Reshaping a nanobody against a caspase recruitment domain protein

The target was Caspase recruitment domain-containing protein 18-like, from Percomorphaceae.

Target sequence: MAEATLDKIRRDFVERSSKELINQLLDDLFADRILNEGEKDAILEENKSRVDKARCLLDSVKRKGNEASGKMIEHLQRRDPTLSSQLGL

Starting nanobody, numbered sequentially rather than by an antibody scheme: QVQLQESGGGLVQAGGSLRLSCAASGGTSSIRIMGWFRQAPGKEREFVAASNRNGALKYYADSVRGRFTISRDNAKNTVYLEMNSLKPEDTAVYYCAASELYLIEEFIRGEELFWGQGTQVTVSS

Backbone model:
């Protein structure tokens, strides 16, 4: 369910998420222990563009399963209610 | 199984105010959206308002925007609807609803919702 929700919002999230939001989500997911420090650093260091960072972040979280995907959605809703509203969350 | 109990309905004069409450119990950790629908006699049930779990996202039907306010108290698993500037056309049975889904359009369409039994709101002219 949450994984499917990430699939539905993927295009718009990648296109519209800000650099600040991506950094906030990475920090939140690190604090949740959904991402470890190496995974967080890899997303930031191995992807040059904001769009590639957003894509890699979402895909990495989805790959970790439904609970991780749900946590990301809830952080997104809290951190950026405007974008969340535009995404239909 | 999630259970929803509404309270706060009643009779009020046009221009008046009411506050509806809905307490959720039973398996509430999976609830993502809570909100309100209403059904006037002879009409289809229609969306009124909804809020996500943390309250950061609130949605209103155009007919109530600016007059109604939704809020949540997660410690009590309770959602509230503060109704101000009530009009006779607000007369309806108001139903609390809850969803385990994340997308608001699915909530608005009434898909896979848990429902309360409803509380009558009557606005006299």
């Amino acid at each position: 369910m949450a994984e499917a929700t990430l699939d539905k919002i993927r295009r718009d999230f990648v296109e519209r998420s800000s650099k600040e939001l991506i950094n906030q989500l990475l920090d939140d997911l690190f604090a949740d222990r959904i991402l470890n420090e190496g995974e967080k650093d890899a997303i930031l260091e191995e992807n040059k563009s904001r769009v590639d960072k957003a894509r890699c972040l979402l895909d990495s979280v989805k790959r970790k399963g439904n609970e991780a995907s749900g946590k990301m959605i809830e952080h997104l809703q809290r951190r950026d209610p405007t974008l969340s509203s535009q995404l239909g969350l | 199984q999630v259970q929803l109990q509404e309270s706060g309905g009643g009779l009020v004069q046009a221009g008046g105010s009411l506050r509806l409450s809905c307490a959720a119990s039973g398996g509430t950790s999976s609830i993502r959206i809570m909100g309100w629908f209403r059904q006037a006699p002879g009409k289809e049930r229609e969306f009124v308002a909804a809020s996500n779990r943390n309250g950061a996202l609130k949605y209103y039907a155009d007919s109530v925007r600016g007059r109604f306010t939704i809020s949540r108290d997660n410690a009590k698993n309770t959602v509230y609807l503060e109704m101000n500037s009530l009009k006779p056309e607000d007369t309806a049975v108001y139903y609390c609803a809850a969803s385990e889904l994340y997308l608001i359009e699915e909530f608005i369409r009434g898909e896979e919702l848990f429902w309360g039994q409803g509380t009558q709101v009557t606005v006299s002219s």

All structures and outcomes here were computed, and none was confirmed by experiment.

Round 1 tried Tyr59→Trp in the binder's CDR2, where the tyrosine lay against target Leu89 and hydrogen-bonded to its backbone. The variant came out far behind the starting design in the prediction and was dropped. No reliable binding pose emerged, perhaps because the larger indole did not fit beside that target loop.

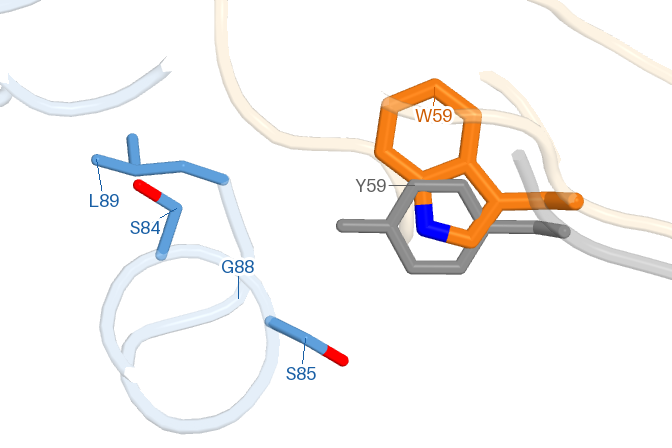
Tyr59→Trp, with the old side chain in gray, the new one in orange, and target Ser84, Ser85, Gly88 and Leu89 in blue. Dashes in these pictures mark polar contacts in a single prediction; some don't hold up in repeat predictions, and the text doesn't count them.

Round 2 made the CDR2 swap Leu57→Phe. The leucine rested on a helical target patch formed by Gln77, Pro81, Ser84 and Ser85. Predicted affinity decreased sharply, and leucine stayed. The binder could not be placed with confidence, suggesting that a rigid aromatic ring suited this patch poorly.

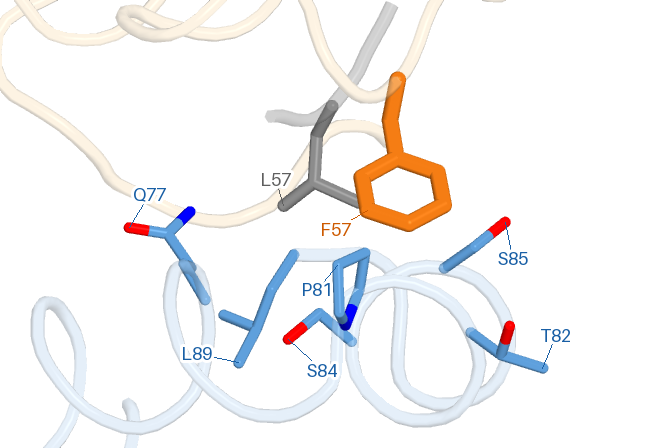
Leu57→Phe among target residues including Gln77, Pro81, Ser84 and Ser85.

Round 3 combined Asn52→Asp + Leu101→Ile. Asn52 in CDR2 only grazed target Gln77, as Leu101 in CDR3 did target Met1. The pair ranked lower and was discarded. Asp52 still brushed Gln77, while Ile101 had no lasting partner, differences too small to explain the result.

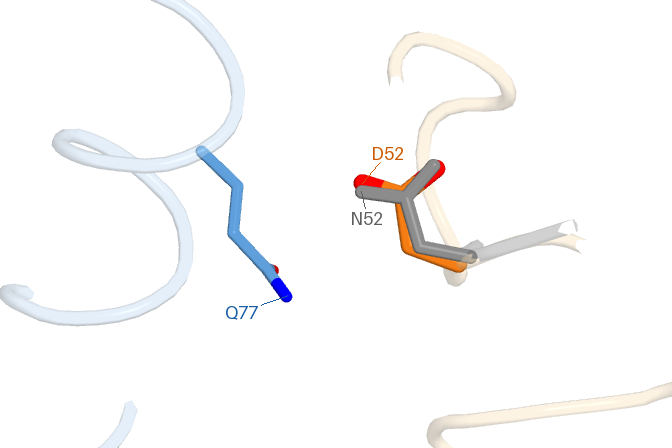
Asn52→Asp beside target Gln77.

Round 4 changed CDR3 with Glu105→Pro + Glu106→Asp. Glu105 had no stable contact, whereas Glu106 formed a salt bridge with target Lys8. The modelled interface deteriorated, so both glutamates stayed. Binder Pro105 and Leu103 gained packing on target Gly88 and Leu89, respectively, but Asp106 scarcely reached Lys8, and binder Ala56 lost its packing on target Pro81. Aspartate may have been too short for the bridge, though proline could also have constrained the loop.

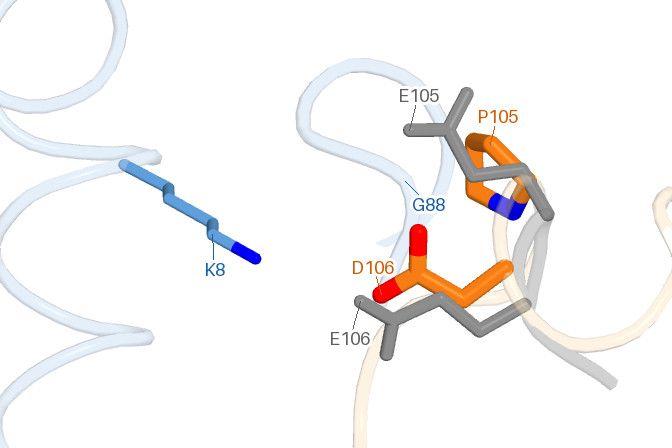
Glu105→Pro + Glu106→Asp with target Lys8 and Gly88.

Round 5 introduced Tyr59→His + Tyr102→Phe. Tyr59 held target Leu89, and Tyr102 in CDR3 lay on target Ala2 and Ile73. This variant ranked higher and became the best design so far. His59 only brushed Leu89, but Phe102 added target Thr5, Gly70 and Glu74 to its contacts. Binder Asn52 gained packing and a hydrogen bond with target Gln77, and binder Arg53 packed against Glu74. Losing the hydroxyl may have let the ring settle closer, although neither swap was tested alone.

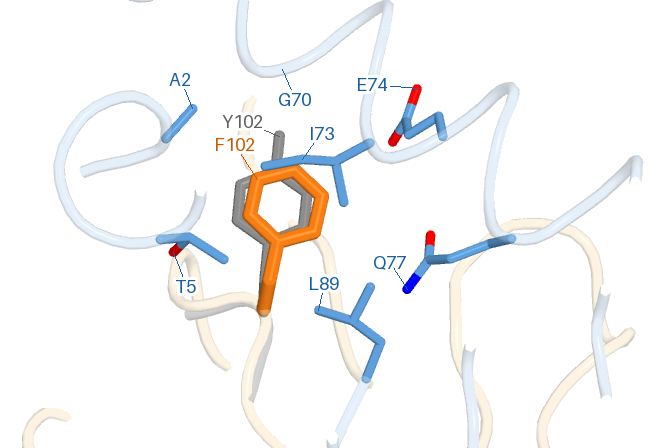
Tyr102→Phe among target residues including Ala2, Thr5, Gly70, Ile73 and Glu74.

Round 6 applied Leu57→Pro + Ile104→Val to that design. Leu57 covered its helical patch and target Leu89, while Ile104 in CDR3 made a backbone-to-backbone hydrogen bond with target Gly88. The swaps were predicted to weaken binding greatly and were dropped. Val104 kept the bond and packed against Gly88, but Pro57 retained only target Ser85. The binder also lost the Asn52 hydrogen bond and Arg53 packing. Proline probably covered too little surface or distorted CDR2.

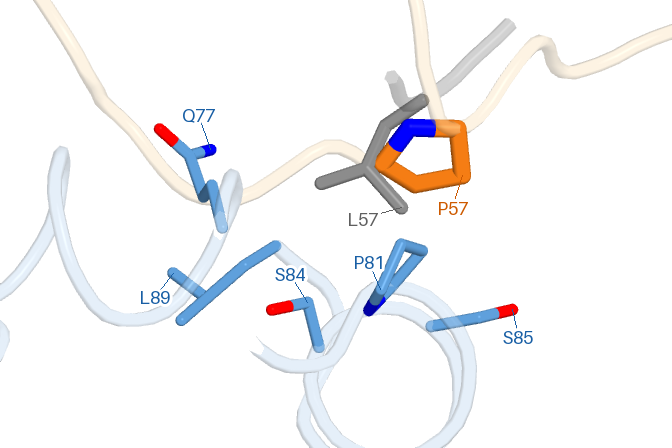
Leu57→Pro with target Gln77, Pro81, Ser84, Ser85 and Leu89.

Round 7 tested Phe102→Val + Leu103→Val, replacing the ring beside target Ala2 and Ile73 and a CDR3 leucine that leaned on target Thr5. The variant ranked far lower and was set aside. It had no dependable pose, plausibly because two short side chains could not fill the space that their predecessors had occupied.

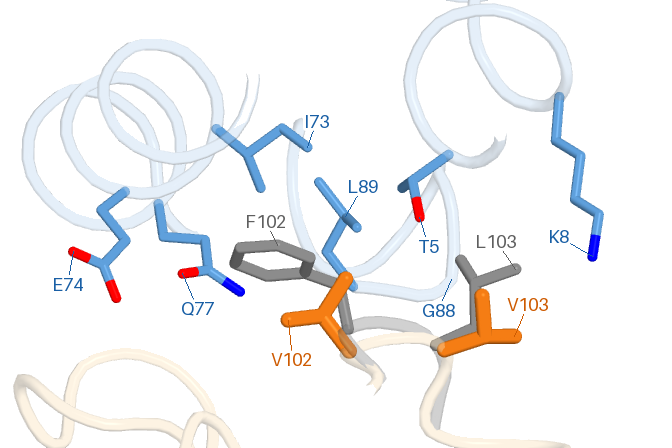
Phe102→Val + Leu103→Val overlaid on the earlier pose, with target residues including Thr5, Lys8 and Ile73.

Round 8 made the single swap Leu101→Arg, at a position that only skimmed target Met1. Predicted affinity decreased steeply, so leucine remained. The complex was no longer modelled with confidence. Such a faint original contact did not explain this, though a long cationic side chain might have been unwelcome near target Lys8.

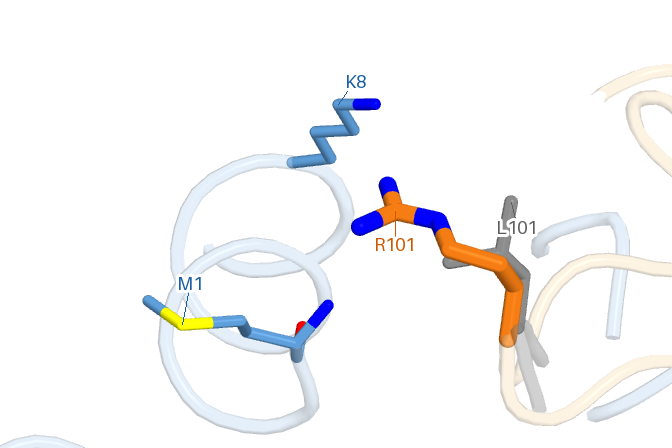
Leu101→Arg overlaid on the earlier pose, with target Met1 and Lys8.

Round 9 tried Ala56→Leu in CDR2, where alanine just reached target Gln77 and Pro81. The modelled interface improved, making this the best design so far. Leu56 packed against Pro81 and binder Leu103 against target Gly88, although the binder gave up Asn52's bond and packing with Gln77 and Arg53's packing with target Glu74. The longer hydrophobic side chain probably covered the nonpolar proline ring better.

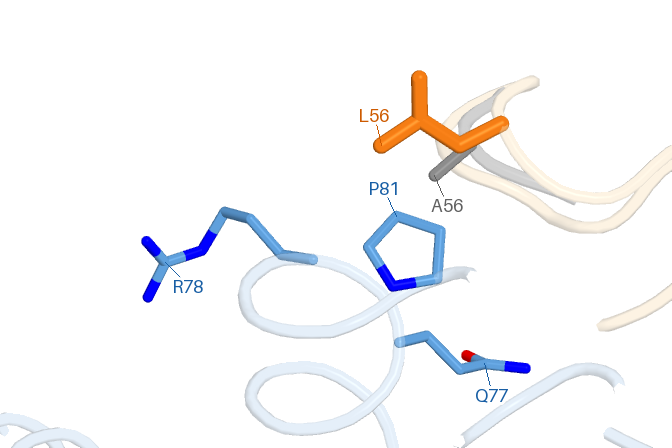
Ala56→Leu with target Gln77, Arg78 and Pro81.

Round 10 placed Leu57→Glu at the contact with target Gln77, Pro81, Ser84 and Ser85. It came out far behind in the prediction and was not kept. No trustworthy pose was found, consistent with the cost of burying a charge on a patch that offered no opposite charge.

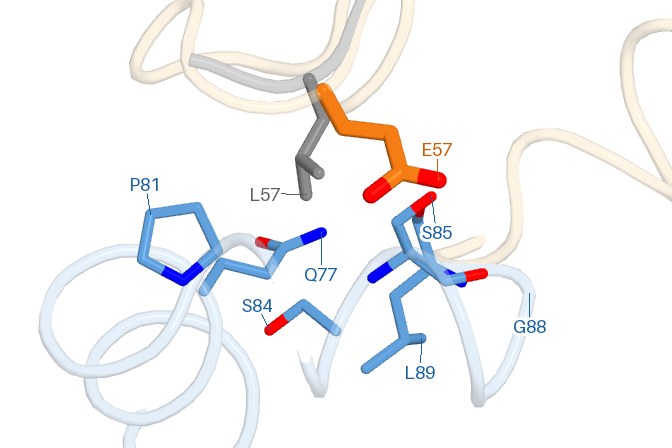
Leu57→Glu overlaid on the earlier pose, with target residues including Gln77, Pro81, Ser84 and Ser85.

Round 11 paired Leu57→Val + Leu101→Gly. Leu57 sat on the same patch, and Leu101 hardly met target Met1. Predicted affinity increased, and the pair joined the best design so far. Val57 kept the patch covered, while Gly101 made no stable contact. Binder Asn52 regained its bond and packing with target Gln77, and binder His59 packed against target Ser85, though binder Leu103 lost its packing on target Gly88. Valine may have let CDR2 sit closer, or glycine may have relaxed CDR3.

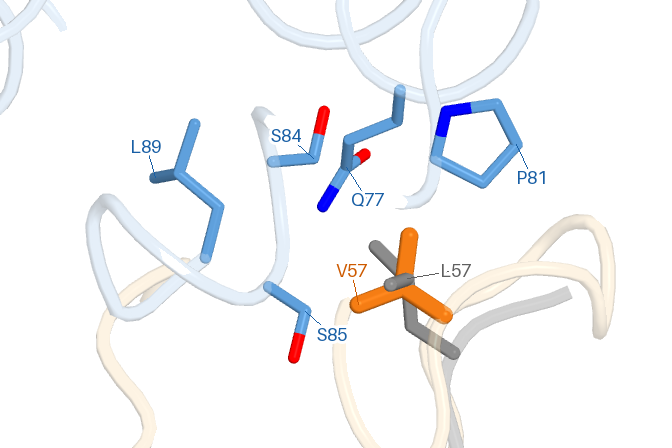
Leu57→Val with target Gln77, Pro81, Ser84, Ser85 and Leu89.

Round 12 tested Gly101→Phe + Phe102→Arg. The glycine had no regular partner, while Phe102 lay against target Ala2, Gly70, Ile73 and Glu74. The modelled interface deteriorated badly, and both swaps were discarded. The pose became uncertain. Arginine may have suited the largely nonpolar site poorly despite nearby Glu74, and bulk at 101 may have added strain.

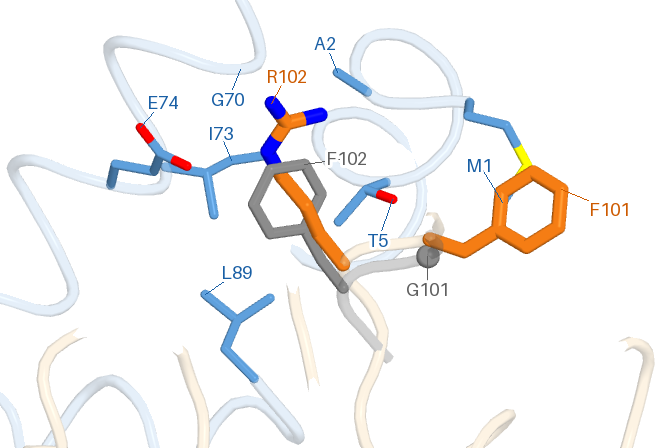
Gly101→Phe + Phe102→Arg overlaid on the earlier pose, with target residues including Met1, Ala2, Ile73 and Glu74.

Round 13 changed only the residue on target Ala2, Gly70, Ile73 and Glu74, with Phe102→Ile. This was predicted to weaken binding severely, so phenylalanine stayed. No convincing pose remained. Since isoleucine is also hydrophobic, the site probably needed the reach and flat face of a ring.

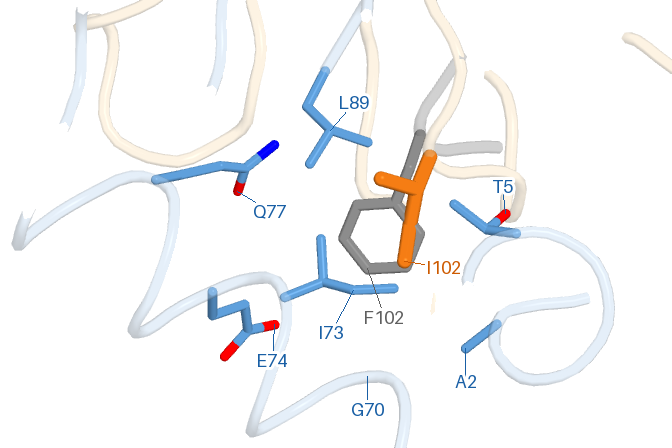
Phe102→Ile among target residues including Ala2, Gly70, Ile73 and Glu74.

Round 14 combined Val57→Pro + Glu105→Leu. Val57 covered the helical patch, and Glu105 had no consistent contact. The variant ranked far lower and was dropped. Pro57 held only target Ser84 and Ser85, and Leu105 found no partner. Binder Asn54 gained hydrogen bonds to target Glu74's backbone and Gln77, plus packing on Arg78, but the binder lost the Asn52 bond and His59's packing on Ser85. Proline seemed to have rearranged CDR2 unfavorably.

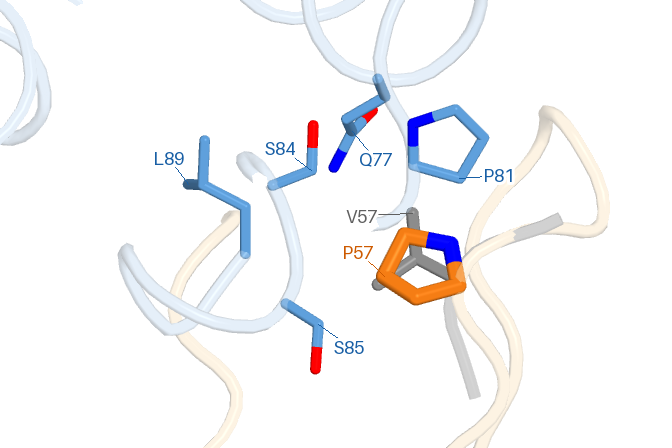
Val57→Pro with target Gln77, Pro81, Ser84, Ser85 and Leu89.

Round 15 made Val57→Pro + Phe102→Val, altering the contacts around target Pro81 and target Ile73 together. Predicted affinity decreased greatly, and neither swap was kept. The binder had no well-defined placement, probably because both loops lost packing at once.

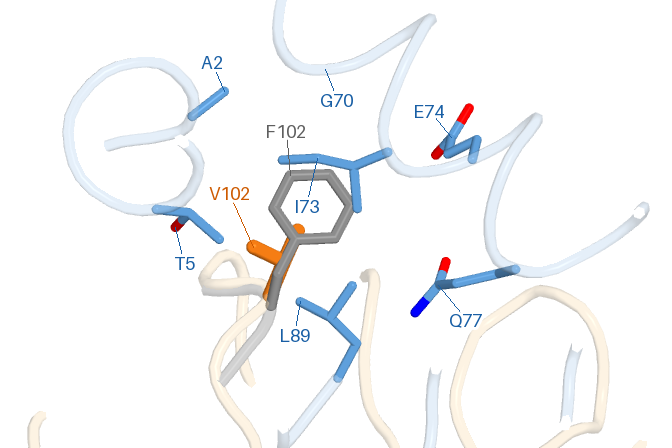
Phe102→Val overlaid on the earlier pose, with target residues including Ala2, Gly70, Ile73 and Glu74.

Round 16 reversed a CDR1 charge with Arg32→Glu, where arginine formed a salt bridge with target Glu74. The variant ranked about level with the best design so far, which kept Arg32. Glu32 sat near the like-charged Glu74, and binder Arg53 lost its own bridge to that residue. These bridges apparently contributed little, as can happen when water screens exposed charges.

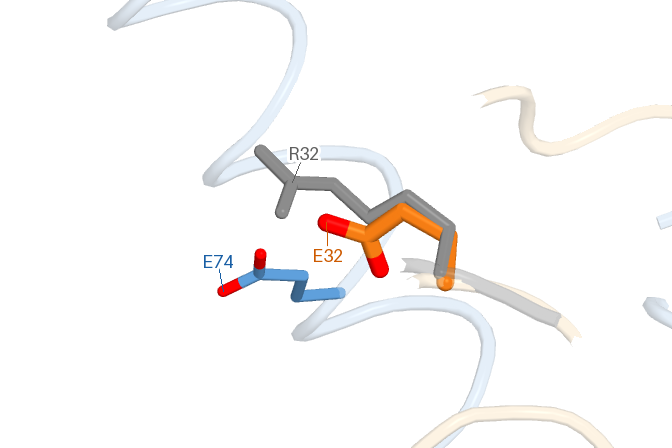
Arg32→Glu beside target Glu74.

Round 17 tried Arg32→Lys + Asn52→Ser, replacing the residues that bridged to target Glu74 and hydrogen-bonded to target Gln77. The pair came out far behind in the prediction and was discarded. Neither new residue kept a stable contact, binder Arg53 lost its bridge, and binder Val57 lost its packing on target Ser84. Because losing the bridges had been tolerated in round 16, the shorter side chain at 52 was the likelier cause, though it was not isolated.

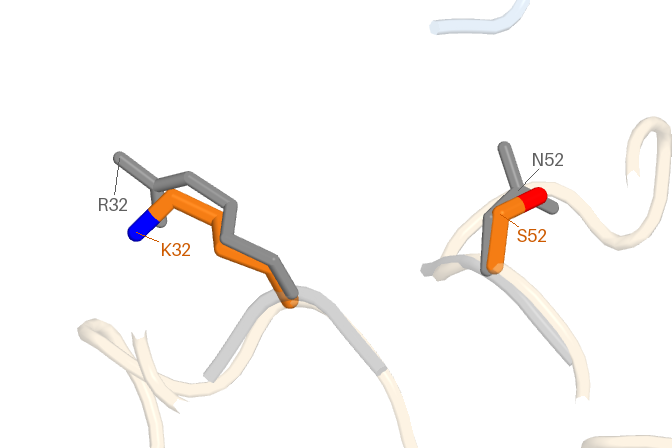
Arg32→Lys + Asn52→Ser, with the earlier binder overlaid on the new pose and no target residue near enough to draw.

Round 18 introduced Leu56→Trp + Phe102→His. Leu56 rested on target Pro81, and Phe102 on target Ala2, Gly70, Ile73 and Glu74. The modelled interface deteriorated sharply, and the pair was dropped. Trp56 added target Arg78, and binder Asn54 bonded to Glu74's backbone, but His102 held only Ala2 and Ile73, and binder Val57 lost target Ser84. The smaller, polar ring probably filled its site less well, although tryptophan may also have shifted CDR2.

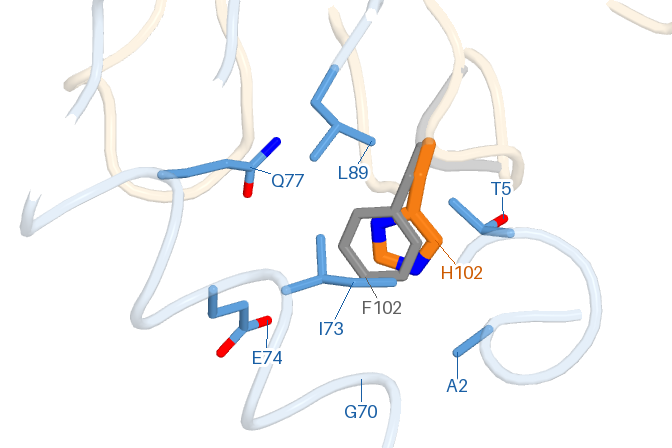
Phe102→His among target residues including Ala2, Gly70, Ile73 and Glu74.

Round 19 tested Arg32→Tyr + Val57→Trp, changing the bridge to target Glu74 and the residue on the helical patch. The variant ranked lower and was not adopted. Tyr32 packed against target Gly70 and Glu74, binder Glu100 made a backbone hydrogen bond with target Met1, and binder Phe102 added target Thr5 and Gln77. However, Trp57 packed only against target Leu89, while binder Asn52 and Leu56 lost their hold on target Gln77 and Pro81. The bulky indole had probably displaced CDR2.

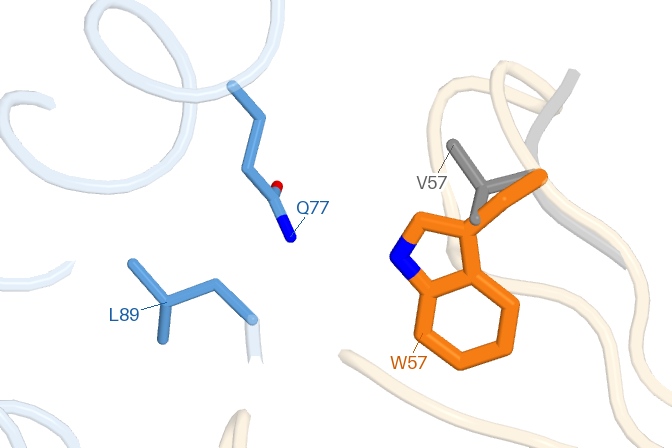
Val57→Trp with target Gln77 and Leu89, the earlier binder overlaid on the new pose.

The best design overall came from round 11 and carried Ala56→Leu + Leu57→Val + Tyr59→His + Leu101→Gly + Tyr102→Phe. It ranked far higher than the start, and its interface was predicted with confidence.

Final sequence: QVQLQESGGGLVQAGGSLRLSCAASGGTSSIRIMGWFRQAPGKEREFVAASNRNGLVKHYADSVRGRFTISRDNAKNTVYLEMNSLKPEDTAVYYCAASEGFLIEEFIRGEELFWGQGTQVTVSS

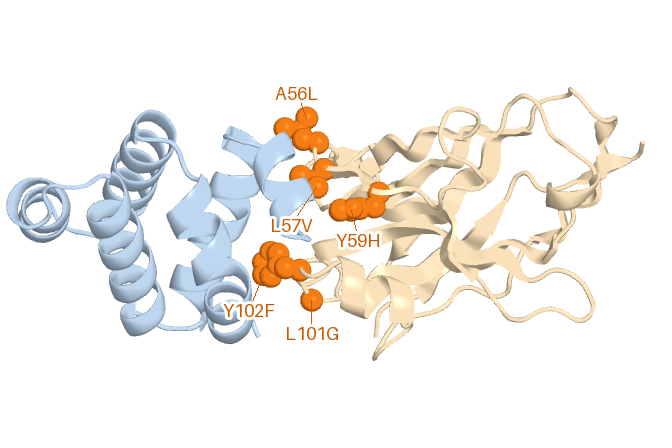
The whole final complex, with the target in pale blue, the binder in pale orange and the side chains that differ from the start as orange spheres.

The predictions favored a binder that covered two target patches with well-fitted hydrophobic side chains. Binder position 102 did best with phenylalanine against target Ala2, Gly70, Ile73 and Glu74. Position 57 called for valine or leucine against target Gln77, Pro81, Ser84 and Ser85, helped by leucine at 56 on Pro81.

Around these, the favored binder had Asn52 hydrogen-bonded to target Gln77, and His59 packed on target Ser85 and bonded to the backbone of target Leu89. In CDR3, Leu103 lay on target Thr5 and Lys8, Ile104 paired its backbone with target Gly88, and Glu106 bridged to Lys8. The bridges from binder Arg32 and Arg53 to target Glu74 appeared dispensable.

Single swaps in the predictions argued against phenylalanine or glutamate at binder position 57, tryptophan at 59, arginine at 101 and isoleucine at 102. With less certainty, paired swaps argued against proline or tryptophan at 57, against valine, histidine or arginine at 102, and against replacing Asn52 or shortening Glu106.